Minibinder design against a Leuconostoc bacteriocin immunity protein

The target was a bacteriocin immunity protein from Leuconostoc, or possibly one domain of it.

Target sequence: MKGLVLDMKENNILSDINKLLADNISQDEREILSHAKKELEKKSSFPRIISDLRGELTPLAVSQKLSKNVGTLYLKINSHEFQSKNFGGGLIMGWGQTF

Starting minibinder sequence: DEEEEELEYAFAILQFALEEIRREPFRPSSKDERERYKKLKSLLREAIKRATSLRRRFRSLSGEKAKQSLRRLRNFRTFAKQLLEELEN

This is the structural model for those sequences.
């Protein structure tokens, strides 16, 4: 069952995507965002949708091919607001320690 | 604020690399896993490169906001370099 905060985040992201799809963006950006829109409308797992968005947009960010407005979405989904479940405070535990 | 936006991009790339590492075995064993780790190392190198360029630009600025950004950059670079070293065998 989704909580009120999760529903607000989902609606906020869906609204952002709809605005971007009406904007002048590249075909690569359009395909990525259209897929995320479909997944949101199907009520697929929100954390998975965000993770997939990050993975698909990061190559464009690295190659400097993100439009400014899509880049704003990219930074938003990478913020602490969308990272509610970290393994540890401050430092990531994925290197040379428990794993 | 262009500098701060670029800093956030560098952090976003690092965060993506960290999440991808958590999904994979820490010590890749297959050819496909090793290729993914090469991509992750490339992302980390790019993030470090951006942070180094930004550090130079923020050093030429004055004010408390610039000092705070320099502290974030120092922490970021230290962490990203440590992580990159951990990924190299």
């Amino acid at each position: 069952m989704k909580g009120l905060v999760l529903d607000m985040k989902e609606n906020n992201i869906l609204s952002d995507i709809n605005k971007l799809l009406a904007d002048n963006i590249s075909q690569d950006e359009r395909e990525i965002l259209s897929h995320a829109k479909k997944e949101l409308e199907k009520k697929s797992s929100f954390p998975r949708i965000i993770s997939d968005l990050r993975g698909e947009l990061t190559p464009l960010a690295v190659s400097q091919k993100l439009s400014k407005n899509v880049g704003t979405l990219y930074l938003k989904i990478n913020s602490h607001e969308f990272q509610s479940k970290n393994f540890g405070g401050g430092l990531i535990m994925g290197w040379g320690q428990t794993f | 604020d262009e500098e701060e936006e670029e800093l956030e991009y560098a952090f976003a790339i690092l965060q993506f690399a960290l999440e991808e590492i958590r999904r994979e075995p820490f010590r890749p064993s297959s050819k496909d896993e090793r290729e993914r780790y090469k991509k992750l190392k490339s992302l980390l190198r790019e993030a470090i490169k951006r942070a180094t360029s930004l550090r130079r630009r923020f050093r030429s600025l004055s004010g408390e906001k610039a000092k705070q950004s320099l502290r974030r950059l120092r922490n970021f670079r230290t962490f990203a370099k440590q992580l990159l070293e951990e990924l190299e065998n």

All structures here were predicted, and every binding outcome was computed from their interfaces rather than measured.

The first candidate carried Arg23Lys in the binder's first helix. The starting design had no reliably modelled binding position, so Arg23 had no assignable contacts. The candidate was predicted to bind better and became the best design so far. It settled against the target with Lys23 grazing target Ser51, a contact too faint to explain the gain.

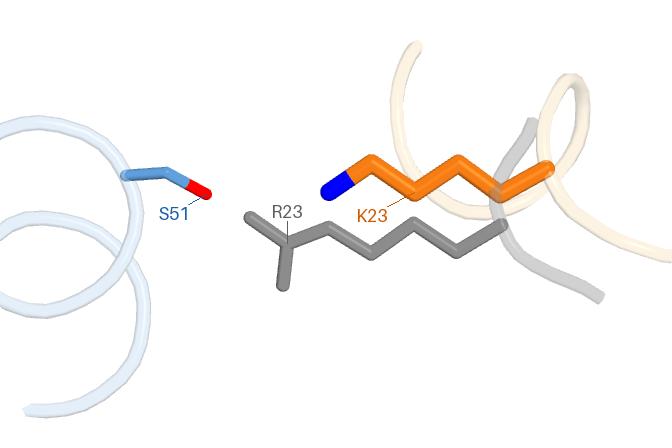
Arg23Lys near target Ser51, with the old side chain in gray, the new one in orange and target residues in blue. Only one of the repeated predictions is pictured each time, with dashes for its possible hydrogen bonds; the text counts only contacts that most of the models share.

Next came Ile13Val, Lys23Arg and Arg72Lys. Ile13 had rested on target Val62, Lys23 had brushed Ser51, and Arg72, in the third helix, had lain against Phe99 and hydrogen-bonded to its backbone. This candidate ranked far lower and was dropped. Its placement became uncertain again, possibly because Arg23 was back, although the other mutations could have contributed.

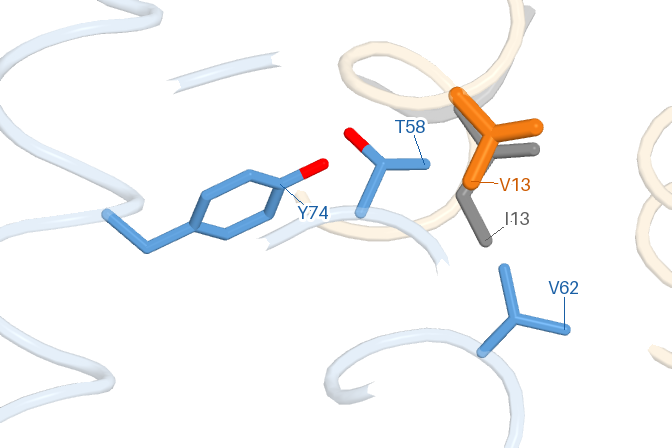
Ile13Val with target Thr58, Val62 and Tyr74.

Another candidate combined Ile13Ala, Phe16Tyr, Leu18Ile and Gln68Glu. Ile13 had touched target Val62, Phe16 had covered Arg54, Gly55 and Thr58, Leu18 had met Ile92, and Gln68 had no lasting partner. The set was expected to enhance affinity and was kept. Ala13 only skimmed the target, Tyr16 held the same patch, Ile18 met Trp95 and Glu68 stayed free. Binder Arg50 lost a backbone hydrogen bond, but Glu6, Tyr9 and Leu43 gained contacts with target Gln64, Leu66 and Pro59, respectively. The small alanine may have let the helices sit closer.

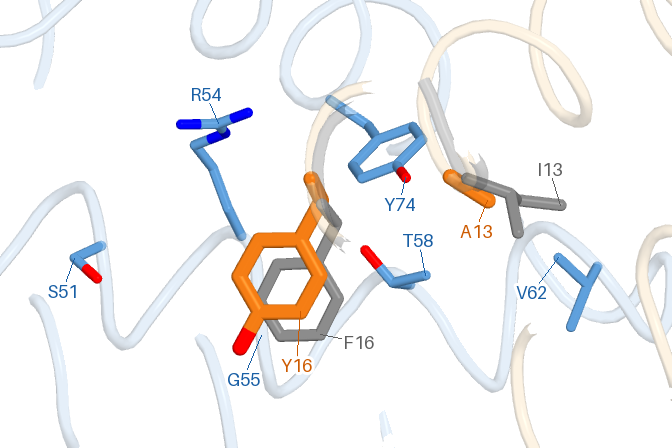
Phe16Tyr and Ile13Ala with target Arg54, Gly55, Thr58, Val62 and Tyr74.

Tyr9Ile, Ser30Thr and Arg50Leu followed. Tyr9 had spanned target Ala61, Leu66, Gly71, Tyr74 and Leu75, while Ser30 sat in a loop without steady target contact. Arg50, in the second helix, had touched Gln64 and hydrogen-bonded to the Val62 backbone. The candidate ranked higher and became the best design so far. The binder shifted, with Ile9 on Ala61, Tyr74 and Leu75, Leu50 on Gln64, and Thr30 still free. Compact aliphatic side chains plausibly suited this largely nonpolar surface, though no mutation was isolated.

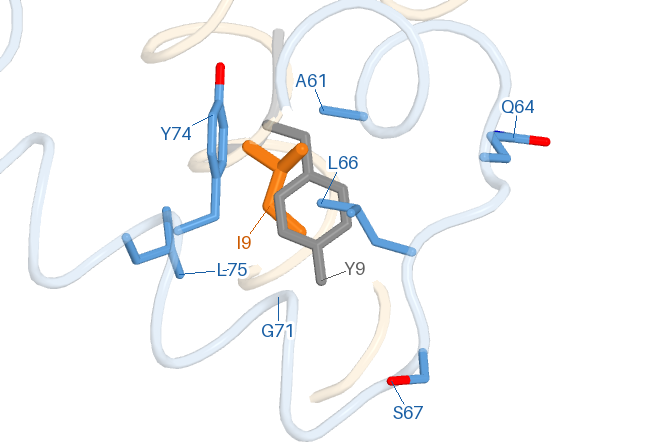
Tyr9Ile with target Ala61, Leu66, Gly71, Tyr74 and Leu75.

Glu68Leu changed a third-helix residue that had no regular contact with the target. Predicted binding was essentially unchanged, and Glu68 stayed. Leucine found no partner either, suggesting that this position lay outside the interface.

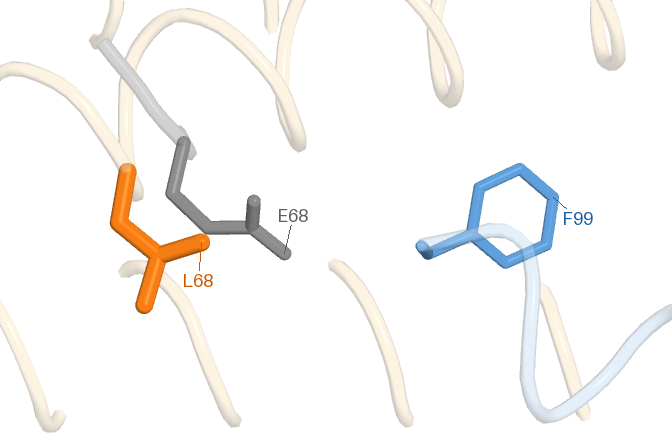
Glu68Leu with target Phe99.

Arg72Glu reversed the charge of a binder residue lying against target Phe99. It was computed to be roughly neutral and was not adopted. The binder moved, putting Glu72 on target Ile92 and trading other contacts. A positive charge here appeared dispensable.

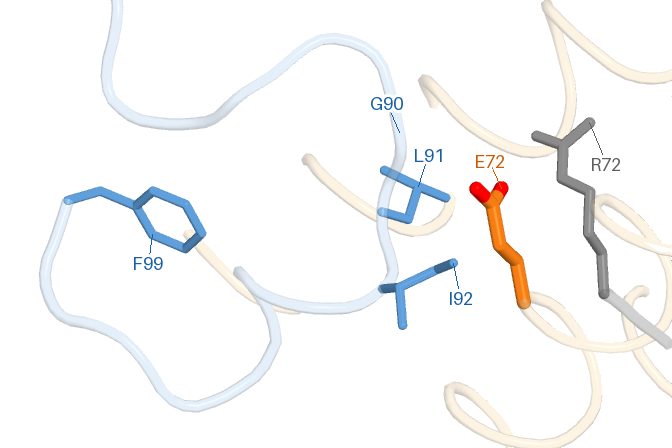
Arg72Glu with target Gly90, Leu91, Ile92 and Phe99.

Glu8Asp, Ile9Val and Leu50Ile were tried together. Glu8 had leaned on target Leu75, Ile9 on Ala61, Tyr74 and Leu75, and Leu50 on Gln64. The candidate was predicted to bind far worse and was discarded. All three positions kept their partners and Ile50 added Val62, but binder Glu5 lost Leu75. Shortening two neighboring side chains may have loosened the packing there.

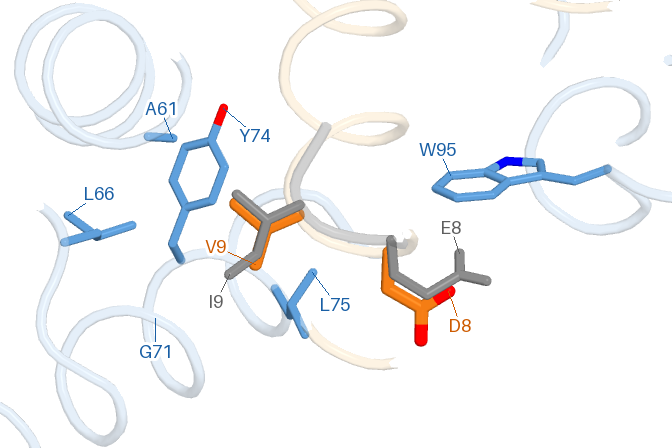
Ile9Val and Glu8Asp with target Ala61, Tyr74 and Leu75.

Glu5Asp shortened a side chain that had formed a salt bridge with target Lys68 and touched Leu75. The candidate ranked about level with the best design so far, which was retained. Asp5 held neither contact, so that salt bridge apparently contributed little.

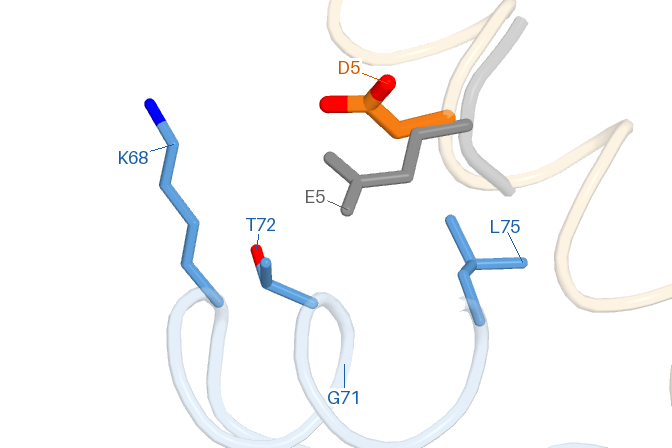
Glu5Asp with target Lys68 and Leu75.

Glu8Ile put a hydrophobic side chain where glutamate had rested on target Leu75. It was expected to reduce affinity sharply and was rejected. Ile8 still touched Leu75, while binder Leu43 traded target Pro59 for Val62. These contacts did not explain so large a loss, but a nonpolar neighbor was evidently no guarantee that a nonpolar replacement would help.

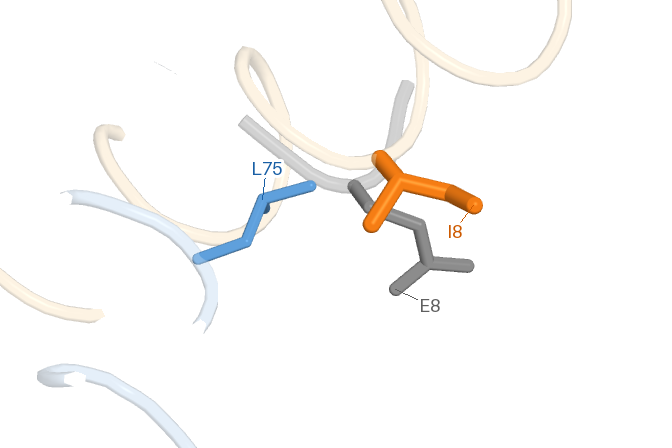
Glu8Ile beside target Leu75.

The next candidate carried Ile18Met, Leu43His, Ala47Met and Leu50Phe. Ile18 had contacted target Trp95, Leu43 had sat on Thr58 and Pro59, Ala47 had grazed Val62, and Leu50 had met Gln64. The combination was computed to be unfavorable and was set aside. Met18 kept Trp95, and Met47 and Phe50 both pressed on Val62, but the more polar His43 lost steady contact. Losing leucine's packing or crowding Val62 could have been responsible.

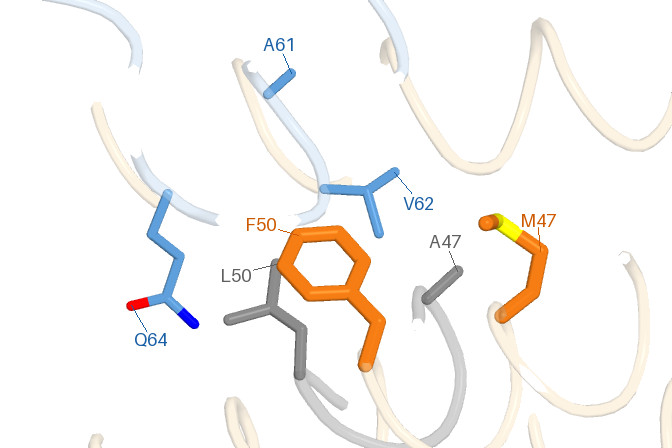
Leu50Phe and Ala47Met with target Ala61, Val62 and Gln64.

Ala47Gly, Leu50Ile and Phe79Asn altered residues that had, respectively, brushed target Val62, touched Gln64 and lain against Trp95. This candidate ranked lower and was not kept. Gly47 stayed near Val62, Ile50 reached both Val62 and Gln64, and Asn79 merely skimmed Thr98. The loss of hydrophobic contact at 79 was one likely cost, and glycine may have weakened the second helix.

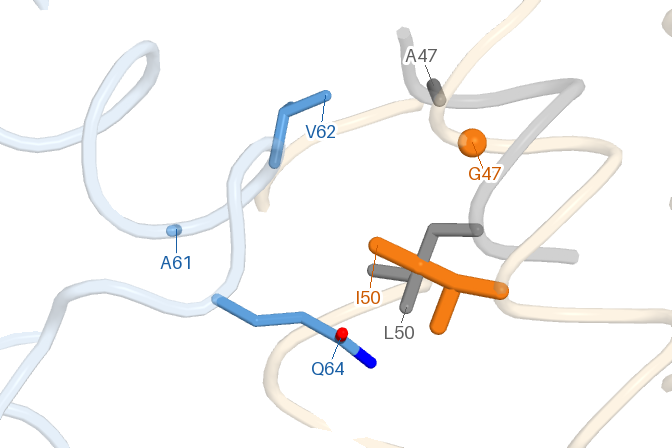
Leu50Ile and Ala47Gly with target Ala61, Val62 and Gln64.

Glu5Tyr, Arg22Trp, Leu43Phe and Leu50Ala came next. Glu5 had engaged target Lys68 and Leu75, Arg22 had no stable partner, Leu43 had covered Thr58 and Pro59, and Leu50 had touched Gln64. Together they were expected to hurt binding badly, and none was retained. Tyr5 hydrogen-bonded to the Lys68 backbone and met Gly71 and Leu75, while Trp22 grazed Gly89. However, Phe43 kept only Pro59, Ala50 lost contact and binder Ile9 left Tyr74. Weaker packing by the second helix may have outweighed the additions.

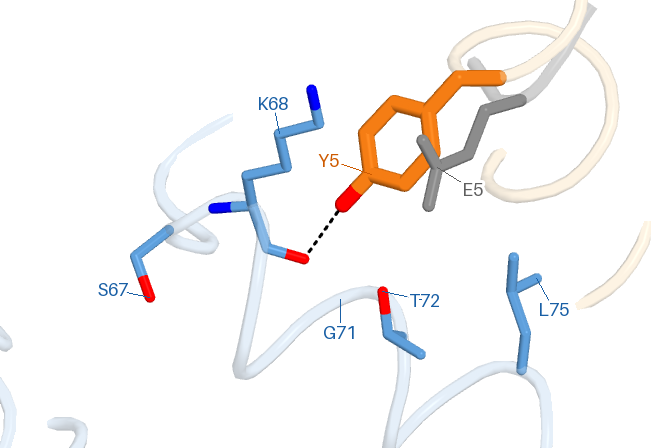
Glu5Tyr with target Lys68, Gly71 and Leu75.

Another candidate joined Glu5Gln, Tyr16His and Leu50Ile. Glu5 had contacted target Lys68 and Leu75, Tyr16 had covered Arg54, Gly55 and Thr58, and Leu50 had met Gln64. It was predicted to bind worse and was dropped. Gln5 hydrogen-bonded to the Lys68 backbone, His16 kept the same partners, and Ile50 again added Val62. The smaller ring at 16 may have covered its patch less well. Isoleucine, which favors helices less than leucine, was also suspect, since every candidate with Ile50 had ranked lower, though always alongside other mutations.

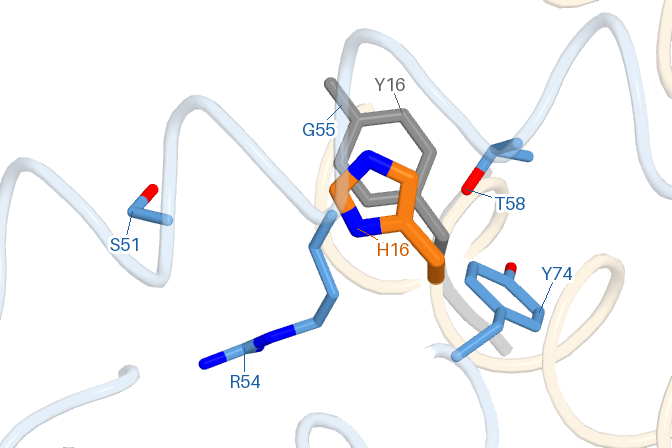
Tyr16His with target Arg54, Gly55 and Thr58.

Glu5His alone replaced the glutamate that had paired with target Lys68 and leaned on Leu75. The mutation was computed to be favorable and was carried forward. His5 lightly touched Lys68, Gly71, Thr72 and Leu75. Its ring may have fitted the shallow surface around Gly71, with shape mattering more than charge.

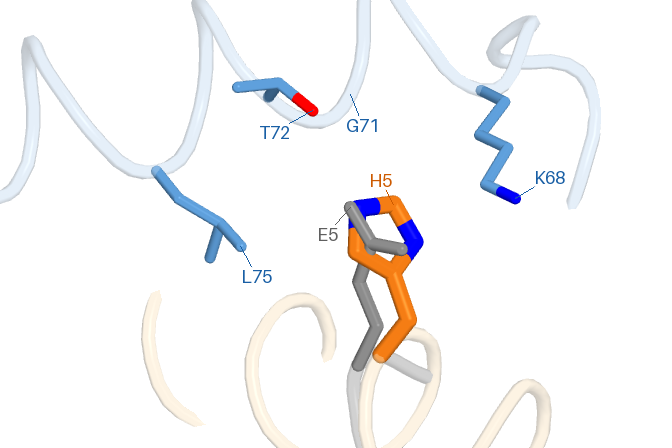
Glu5His with target Lys68, Gly71, Thr72 and Leu75.

Phe79Ile changed a third-helix residue that by then rested on target Phe99. The candidate was predicted to bind far better and became the best design so far. Ile79 kept Phe99, while binder Glu2 gained a salt bridge with target Lys68, Glu6 a hydrogen bond to Gln64, and Ala13 contact with Tyr74. Binder Ile9 and Glu46 lost Ala61 and Val62, respectively. A smaller but still hydrophobic side chain may have let the whole binder seat better.

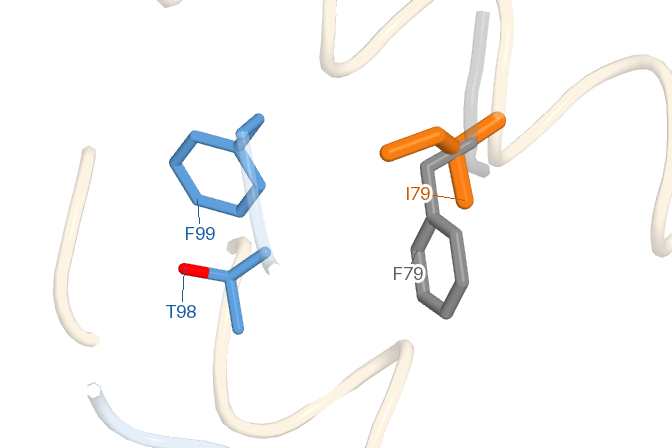
Phe79Ile with target Thr98 and Phe99.

Ile18Leu, Lys23Arg, Ala47Glu and Phe76Arg were then combined. Ile18 and Phe76 had both held target Phe99, Lys23 had no steady contact, and Ala47 had rested on Val62. The candidate ranked far lower and was discarded. Leu18 and Arg76 lost Phe99, as did binder Gln15, and Glu2 lost its salt bridge. Arg23 stayed free, while Glu47 placed a charge against Val62. Disrupting the nonpolar cradle around Phe99 was a likely cause, though the effects could not be separated.

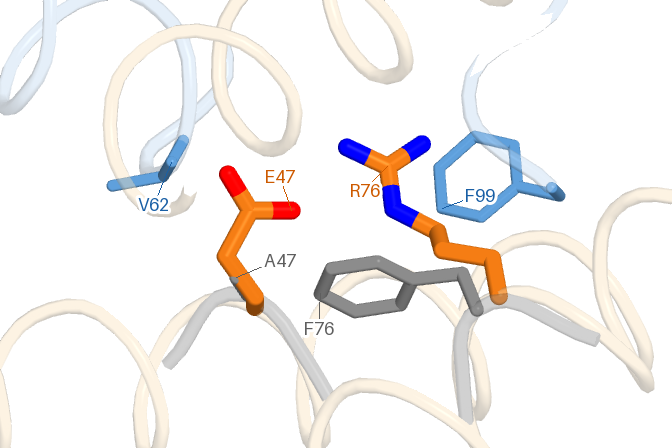
Phe76Arg and Ala47Glu with target Val62 and Phe99.

The best design overall was the Phe79Ile candidate, which ranked far above the start and had a confidently predicted interface. It carried Glu5His, Tyr9Ile, Ile13Ala, Phe16Tyr, Leu18Ile, Arg23Lys, Ser30Thr, Arg50Leu, Gln68Glu and Phe79Ile.

Final sequence: DEEEHELEIAFAALQYAIEEIRKEPFRPSTKDERERYKKLKSLLREAIKLATSLRRRFRSLSGEKAKESLRRLRNFRTIAKQLLEELEN

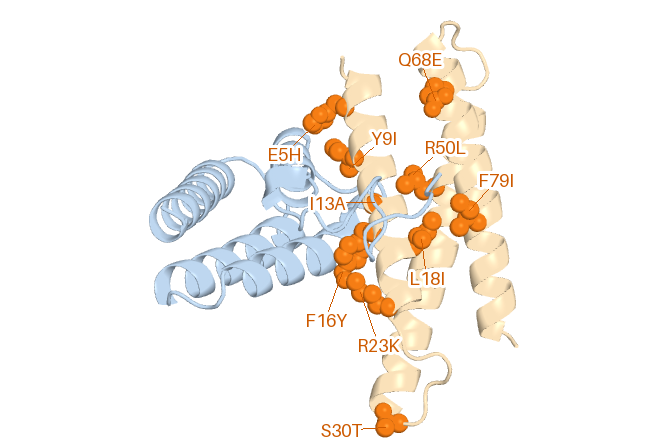
The final complex, with the target in pale blue, the binder in pale orange and side chains that differ from the start as orange spheres.

The predictions favored a first helix lying along the target's helical face. That meant compact nonpolar Ile9, Ala12 and Ala13 around target Tyr74, Glu8 against Leu75, and an aromatic Tyr16 over Arg54, Gly55 and Thr58. At the edges, His5 touched target Thr72 and hydrogen-bonded to the Lys68 backbone, while Glu2, Glu6 and Glu19 made polar contacts with Lys68, Gln64 and Arg54, respectively.

They also favored leucines at binder positions 43 and 50, with alanine at 47, over target Thr58, Pro59, Val62 and Gln64. Target Phe99 sat in a largely hydrophobic cradle that included binder Phe11, Leu14, Ile18, Phe76 and Ile79, although its loop changed partners between models and was the less certain anchor. Binder positions 68 and 72 tolerated changes of charge.

The clearest preferences, from single mutations, were isoleucine over phenylalanine at 79, histidine over glutamate at 5, lysine over arginine at 23, and avoiding isoleucine at 8. With less certainty, because the mutations came in groups, the predictions argued against shortening residues 8 and 9, replacing Leu43 or Leu50, and putting polar or charged side chains at 76 or 79.